# A minibinder for ribosome hibernation promoting factor

The starting design is a 92-residue minibinder that sits against ribosome hibernation promoting factor from Bacteroidota by pairing strands with it. All structures and binding changes described here are computed, and none has been measured.

Target sequence: MKVHTEAVQFKADSKLIDYVEKKVGKMEQYFDHIIEAQVYLKLENSGQVRDKIAEVRLSVPGDTIIVKETSKTFEASIDSAVDTLKRQLIKYKEKNDKVTR

Starting binder sequence: SFKIIIKIEIPVEDPEMLLDLVEIFGYDYGVDLDKVEKEVKNLKPSKENILKLMEKYLGDKLSEESWETIEKIADIVEKGPKKIILEETINN

The binder's first strand makes backbone hydrogen bonds with target Ala37, Val39 and Leu41, and its second strand does the same with target His4, Glu6, Val8 and Phe10. Acidic side chains on the binder's first helix reach target Arg50 and Lys52, and the following loop lies against target Lys15. Each round edits the best design so far and is compared with it.

Round 1. Note on Ile5Arg: predicted binding goes up sharply. Position 5 is on the binder's first strand, where isoleucine rests against target Glu36 and Gln38. Arginine keeps the backbone pairing and the Gln38 contact and adds a salt bridge to Glu36. Giving that acidic group a positive partner in place of a hydrocarbon probably explains the gain, although contacts also shift elsewhere. Arg5 is carried forward.

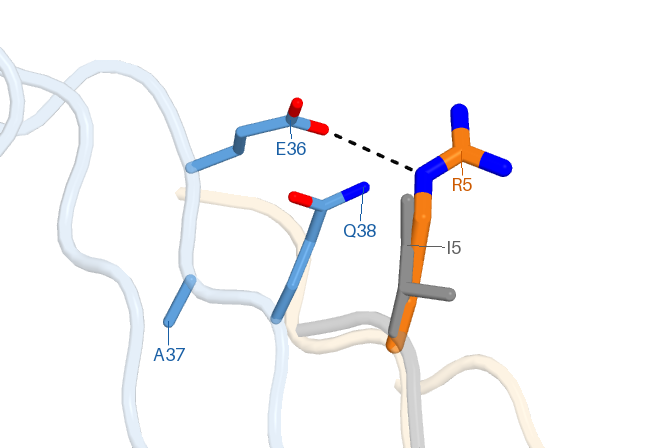
Ile5Arg beside target Glu36, Ala37 and Gln38, with the old side chain in gray, the new one in orange and target residues in blue. Throughout, dashed lines are the polar contacts of just the one model drawn; the text follows the consensus of the predictions, so the two can differ.

Round 2. Bottom line on Asp28Trp: much poorer predicted binding. This loop aspartate makes a salt bridge and a backbone hydrogen bond with target Lys15. Tryptophan loses both while spreading across target Lys15, Leu16, Tyr19 and Glu75, and the binder's Tyr27 loses touch with Lys15 and Leu16. The broader surface apparently cannot replace the charge pair, so Asp28 stays.

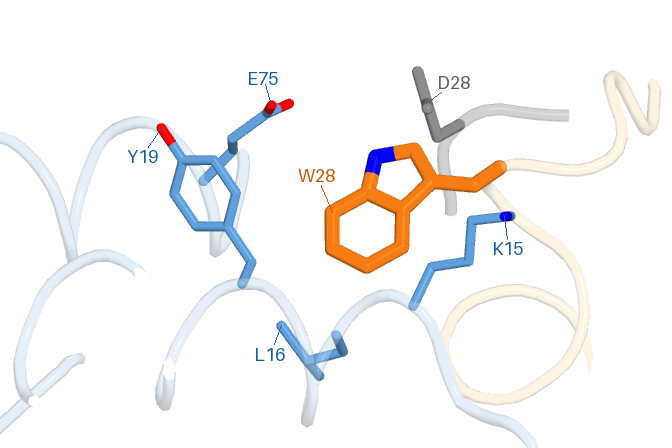
Asp28Trp with target Lys15, Leu16, Tyr19 and Glu75.

Round 3. Phe25Lys, in the binder's first helix, is predicted to weaken binding greatly. Phe25 touches target Phe10 in the starting design but has no consistent target contact in the best design so far. The lysine variant cannot be placed reliably on the target, so contacts offer no explanation. The ring may support the binder's own hydrophobic packing, which a charge would disturb. Phe25 stays.

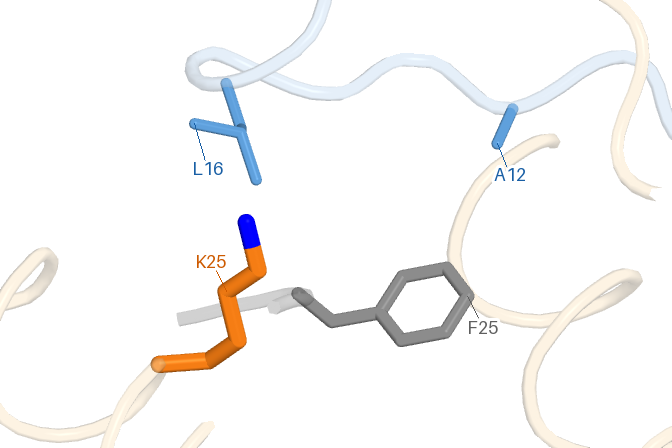
Phe25Lys, with the variant laid onto the earlier design's pose, near target Ala12 and Leu16.

Round 4. With Glu23Trp, modelled binding is far worse than that of the best design so far. The glutamate, on the first helix, forms a salt bridge with target Lys52. Tryptophan leaves that lysine and lies against target Leu16 and Phe74. As in round 2, a charge pair is traded for aromatic contact, and the lost pair is a likely cause. Glu23 stays.

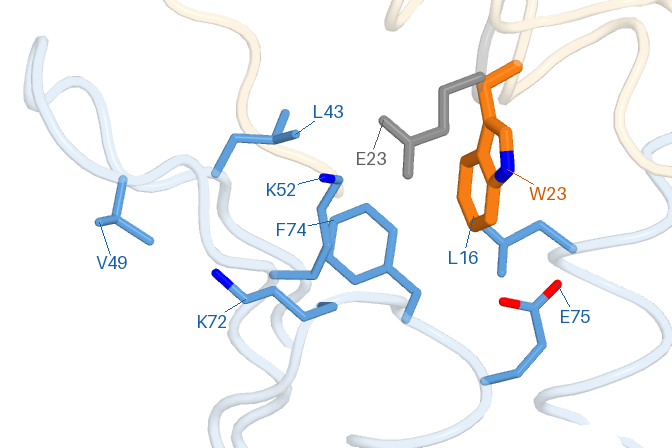
Glu23Trp among target residues including Leu16, Lys52 and Phe74.

Round 5. Note on Lys7Tyr+Ile85Thr: predicted binding goes down steeply. On the first strand, tyrosine repeats lysine's contact with target Tyr40 and its backbone bonds to target Val39 and Leu41. On the second strand, Ile85 only grazes the target, whereas threonine pairs through its backbone with target Glu6 and Val8. These contacts do not explain the drop, and neither edit can be blamed alone. Both are discarded.

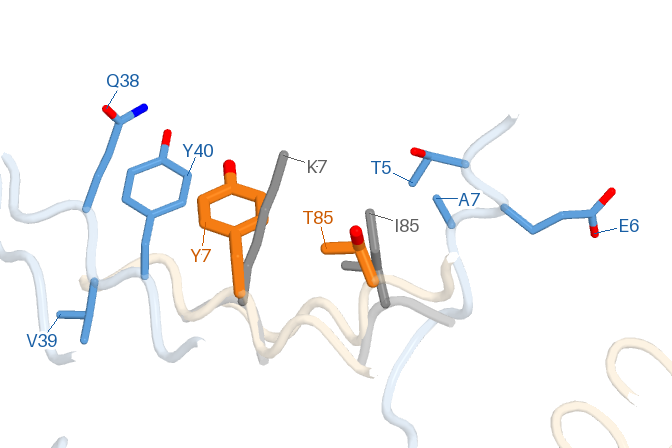
Lys7Tyr+Ile85Thr with target Thr5 to Ala7 and Gln38 to Tyr40.

Round 6. Bottom line on Glu88Val: poorer predicted binding. Glu88, on the second strand, lies against target Ile17. Valine keeps that contact and adds target Phe10, which looks like a reasonable hydrophobic match, so the local contacts do not account for the result. Elsewhere, the hydrogen bond from binder Ser63 to target Asp13 disappears. Glu88 stays.

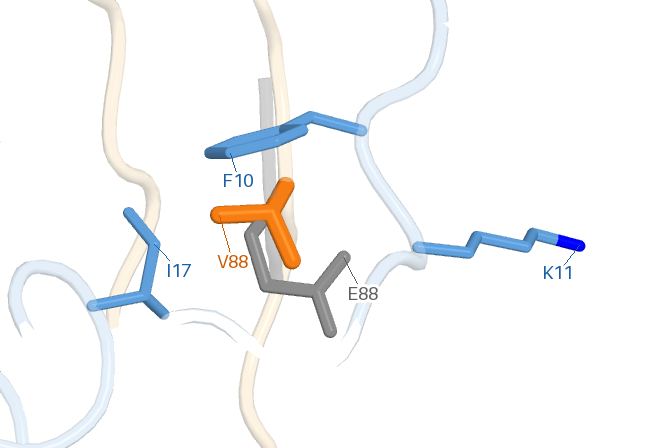
Glu88Val with target Phe10, Lys11 and Ile17.

Round 7. Ile73Tyr, in the binder's fourth helix, is expected to weaken binding substantially. Isoleucine sits against target Phe10, while tyrosine finds no lasting target contact. The larger ring with its polar hydroxyl may not fit a space that suits a compact aliphatic side chain. Ile73 stays.

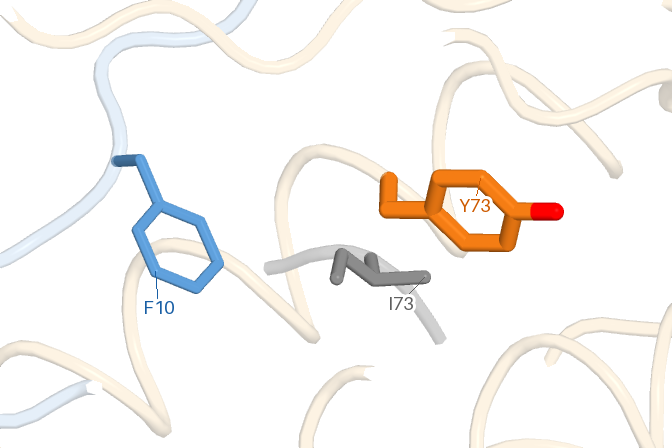
Ile73Tyr with target Phe10.

Round 8. With Lys72Glu+Glu88Lys, modelled binding falls below that of the best design so far. Position 72, on the fourth helix, moves from target Phe10 to Val8, and position 88 moves from target Ile17 to Phe10. Neither reversed charge finds a salt bridge on the target, and binder Tyr27 loses its hydrogen bond to target Glu75. The effects of the two edits cannot be separated, and neither is kept.

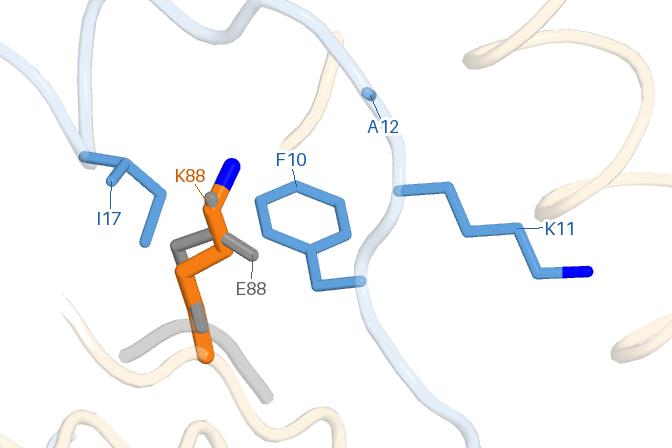
Glu88Lys with target Phe10, Lys11, Ala12 and Ile17.

Round 9. Note on Arg5Ile+Thr69Ile: predicted binding goes down markedly. Restoring isoleucine at position 5 removes the salt bridge to target Glu36. On the fourth helix, Ile69 still touches target Phe10 but lacks the hydroxyl that lets threonine bond to the backbone of target Lys11. Round 1 suggests that losing arginine is costly in itself, while the share due to position 69 is unknown. Arg5 and Thr69 stay.

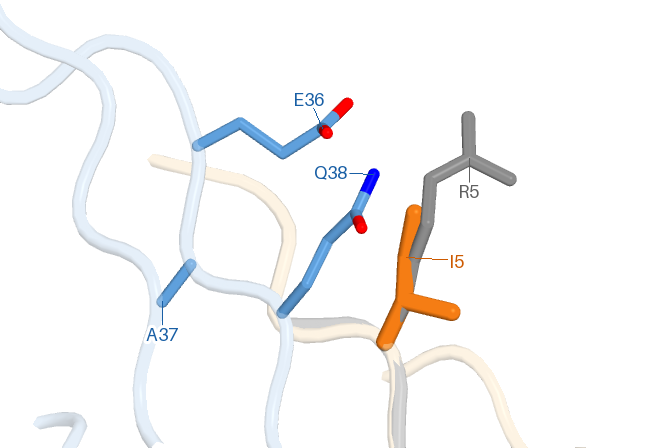
Arg5Ile with target Glu36, Ala37 and Gln38.

Round 10. Bottom line on Asp28Lys+Asn92Gln: poorer predicted binding. Lysine puts a positive charge where aspartate paired with target Lys15, and it only brushes Lys15 and Tyr19. At the binder's C-terminus, Asn92 hydrogen bonds to target Glu28 and the backbone of Gly25, but the longer glutamine holds neither. Either loss could matter, and the first is consistent with round 2. Both edits are discarded.

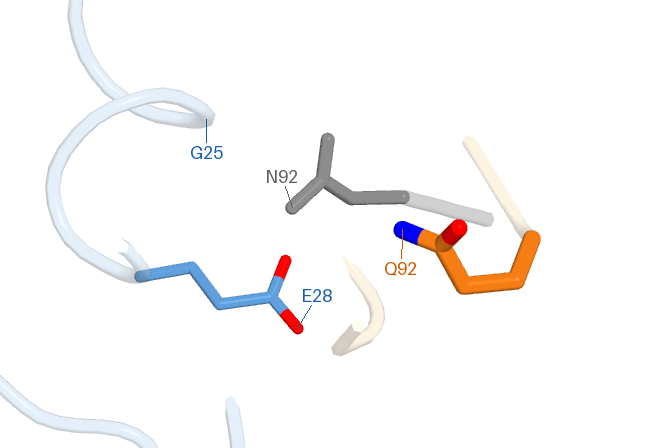
Asn92Gln with target Gly25 and Glu28.

Round 11. Tyr27Ile+Lys83Pro, in a binder loop and the second strand respectively, is predicted to weaken binding greatly. Isoleucine keeps tyrosine's contacts with target Lys15, Leu16 and Glu75 but cannot hydrogen bond to Glu75, and binder Asp28 ends up close to that like charge. Lys83 only skims target Glu6, while proline touches target Val3 and makes a backbone bond with Glu6. Proline has no amide hydrogen and generally suits strands poorly, so either edit could be responsible. Neither is kept.

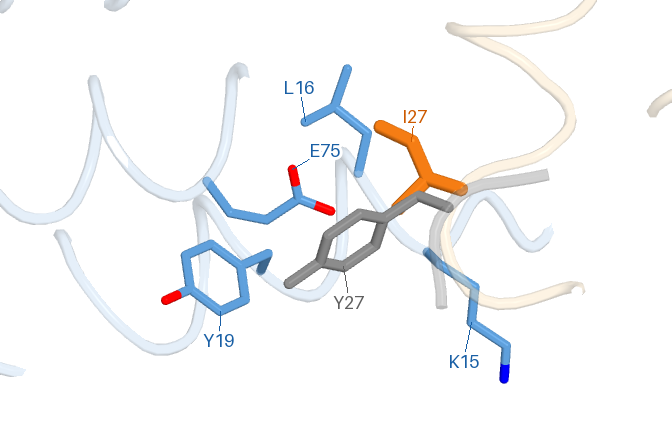
Tyr27Ile with target Lys15, Leu16, Tyr19 and Glu75.

Round 12. With Glu37Asp+Ile84Glu, modelled binding is worse than that of the best design so far. Glu37, on the second helix, forms a salt bridge with target Arg50 that the shorter aspartate does not make. Ile84, on the second strand, has only a glancing contact with target Phe10, and glutamate has no stable one. Lost reach at 37 or a new charge at a hydrophobic position could explain the decline. Both edits are discarded.

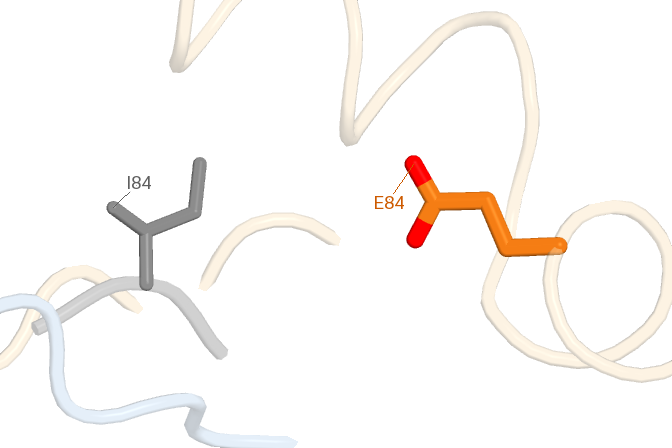
Ile84Glu, with the old binder laid onto the new pose and no target residue close enough to be drawn.

Round 13. Note on Glu37Met+Glu65Asn: predicted binding goes down. Methionine is long but uncharged, and it too gives up the salt bridge to target Arg50. On the fourth helix, asparagine keeps glutamate's contact with target Lys11 but removes a negative charge beside it. Two rounds now point to a role for Glu37, though neither changes it alone. The best design so far is unchanged.

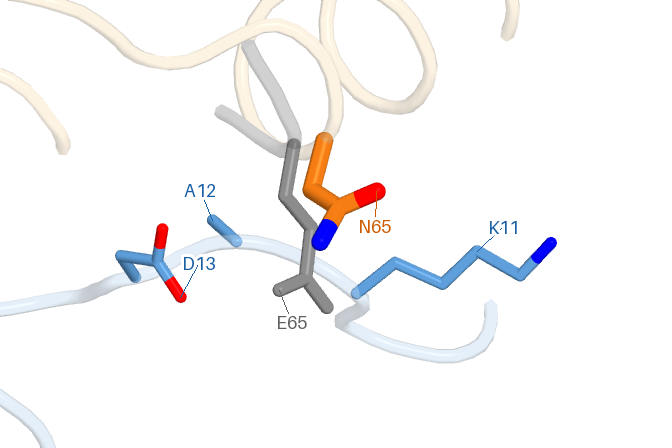
Glu65Asn with target Lys11, Ala12 and Asp13.

Round 14. Bottom line on Lys7Tyr+Glu16Tyr: improved predicted binding. Tyr7 again keeps the strand pairing and the contact with target Tyr40. On the first helix, Glu16 has no persistent target contact, whereas tyrosine lies against the target loop at Gly47, Gln48 and Val49. Binder Asp14 also regains its salt bridge to target Arg50, and binder Asp20 settles against that arginine. The new loop contact is a plausible source of the gain, but this round does not isolate it. Both tyrosines are carried forward.

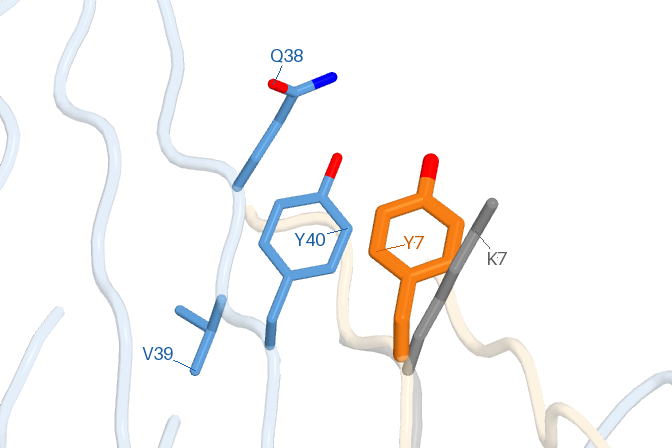
Lys7Tyr with target Gln38, Val39 and Tyr40.

Round 15. Leu86Phe, in the binder's second strand, is expected to weaken binding considerably. Leucine touches both target Val8 and Phe10, while phenylalanine keeps only Phe10. Binder Phe25 also loses Phe10, and the hydrogen bonds from binder Asp28 to target Lys15 and from binder Thr69 to target Lys11 disappear. The bulkier ring may crowd this hydrophobic cluster and displace its neighbours. Leu86 stays.

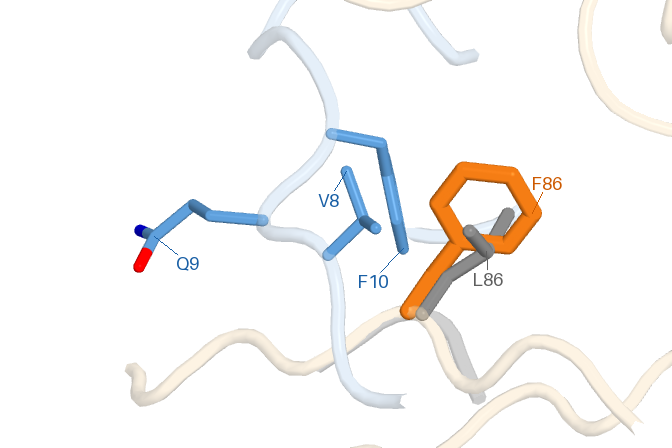
Leu86Phe with target Val8, Gln9 and Phe10.

Round 16. With Phe2Lys, modelled binding falls far below that of the best design so far. Phe2, at the start of the first strand, nestles between a target helix (Val24, Gly25, Glu28) and the target's Ile34, Glu36 and Ala37. Lysine retains only Glu28 and Ile34 and forms no salt bridge despite the nearby glutamates. The site appears to need hydrophobic filling more than a complementary charge. Phe2 stays.

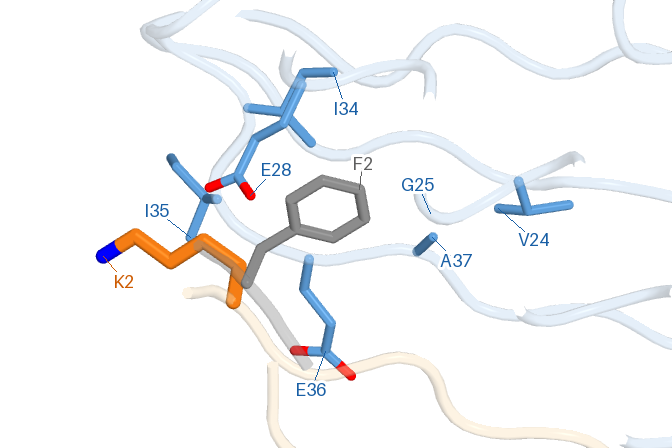
Phe2Lys with target Val24, Gly25, Glu28 and Ile34 to Ala37.

Round 17. Note on Tyr16Asp: predicted binding goes down sharply. Aspartate gains a salt bridge to target Arg50 but gives up the ring's contacts with target Gly47, Gln48 and Val49. Binder Asp20 also loses its close fit against Arg50. That arginine already has acidic partners, so another may add little compared with covering the loop. This single edit supports a real contribution from Tyr16, which stays.

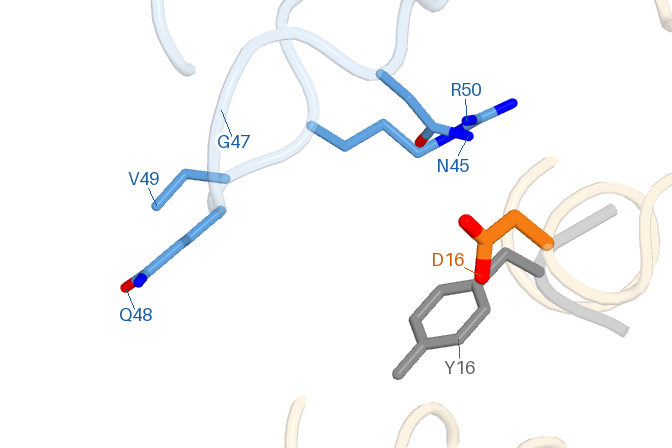
Tyr16Asp with target Asn45, Gly47, Gln48, Val49 and Arg50.

The overall best is the round 14 design, carrying Ile5Arg+Lys7Tyr+Glu16Tyr. It is predicted to bind far better than the starting design, and its interface is modelled with confidence.

Final binder sequence: SFKIRIYIEIPVEDPYMLLDLVEIFGYDYGVDLDKVEKEVKNLKPSKENILKLMEKYLGDKLSEESWETIEKIADIVEKGPKKIILEETINN

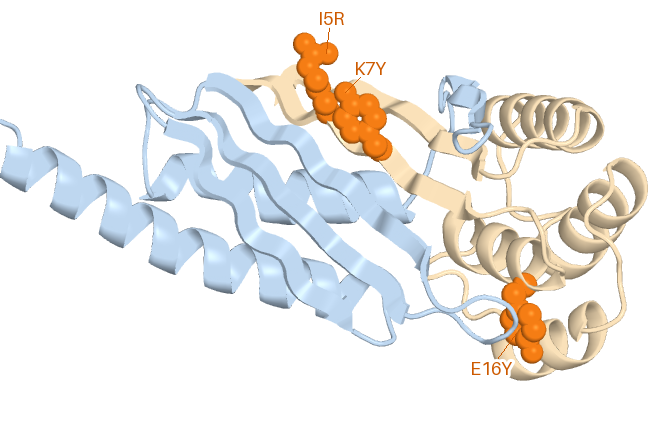
The whole final complex, with the target in pale blue, the binder in pale orange and the side chains that differ from the start as orange spheres.

For this target, the predictions favor a binder that pairs a strand with each of two target segments, His4 to Phe10 and Ala37 to Leu41, and adds well-fitted hydrophobic side chains. Binder position 2 suits an aromatic ring between target Val24 and Ile34, and position 16 suits tyrosine against target Gly47 to Val49. Near target Val8 and Phe10, the aliphatic Ile73 and Leu86 do better than larger rings. Binder Phe25 is worth keeping, while the separate value of Tyr7 is unresolved.

The predictions also favor specific polar partners: arginine at binder position 5 for target Glu36, glutamate at 23 for target Lys52, and aspartate at 28 beside target Lys15. Binder Glu88 does better than its tested replacements, for unclear reasons. Support for binder Tyr27, Glu37, Thr69 and Asn92 is less direct because it comes from paired edits. The changes to avoid are trading the acids at 23 and 28 for bulk, enlarging the side chains around target Phe10, and replacing the rings at 2, 16 or 25 with charges, even where a new salt bridge results.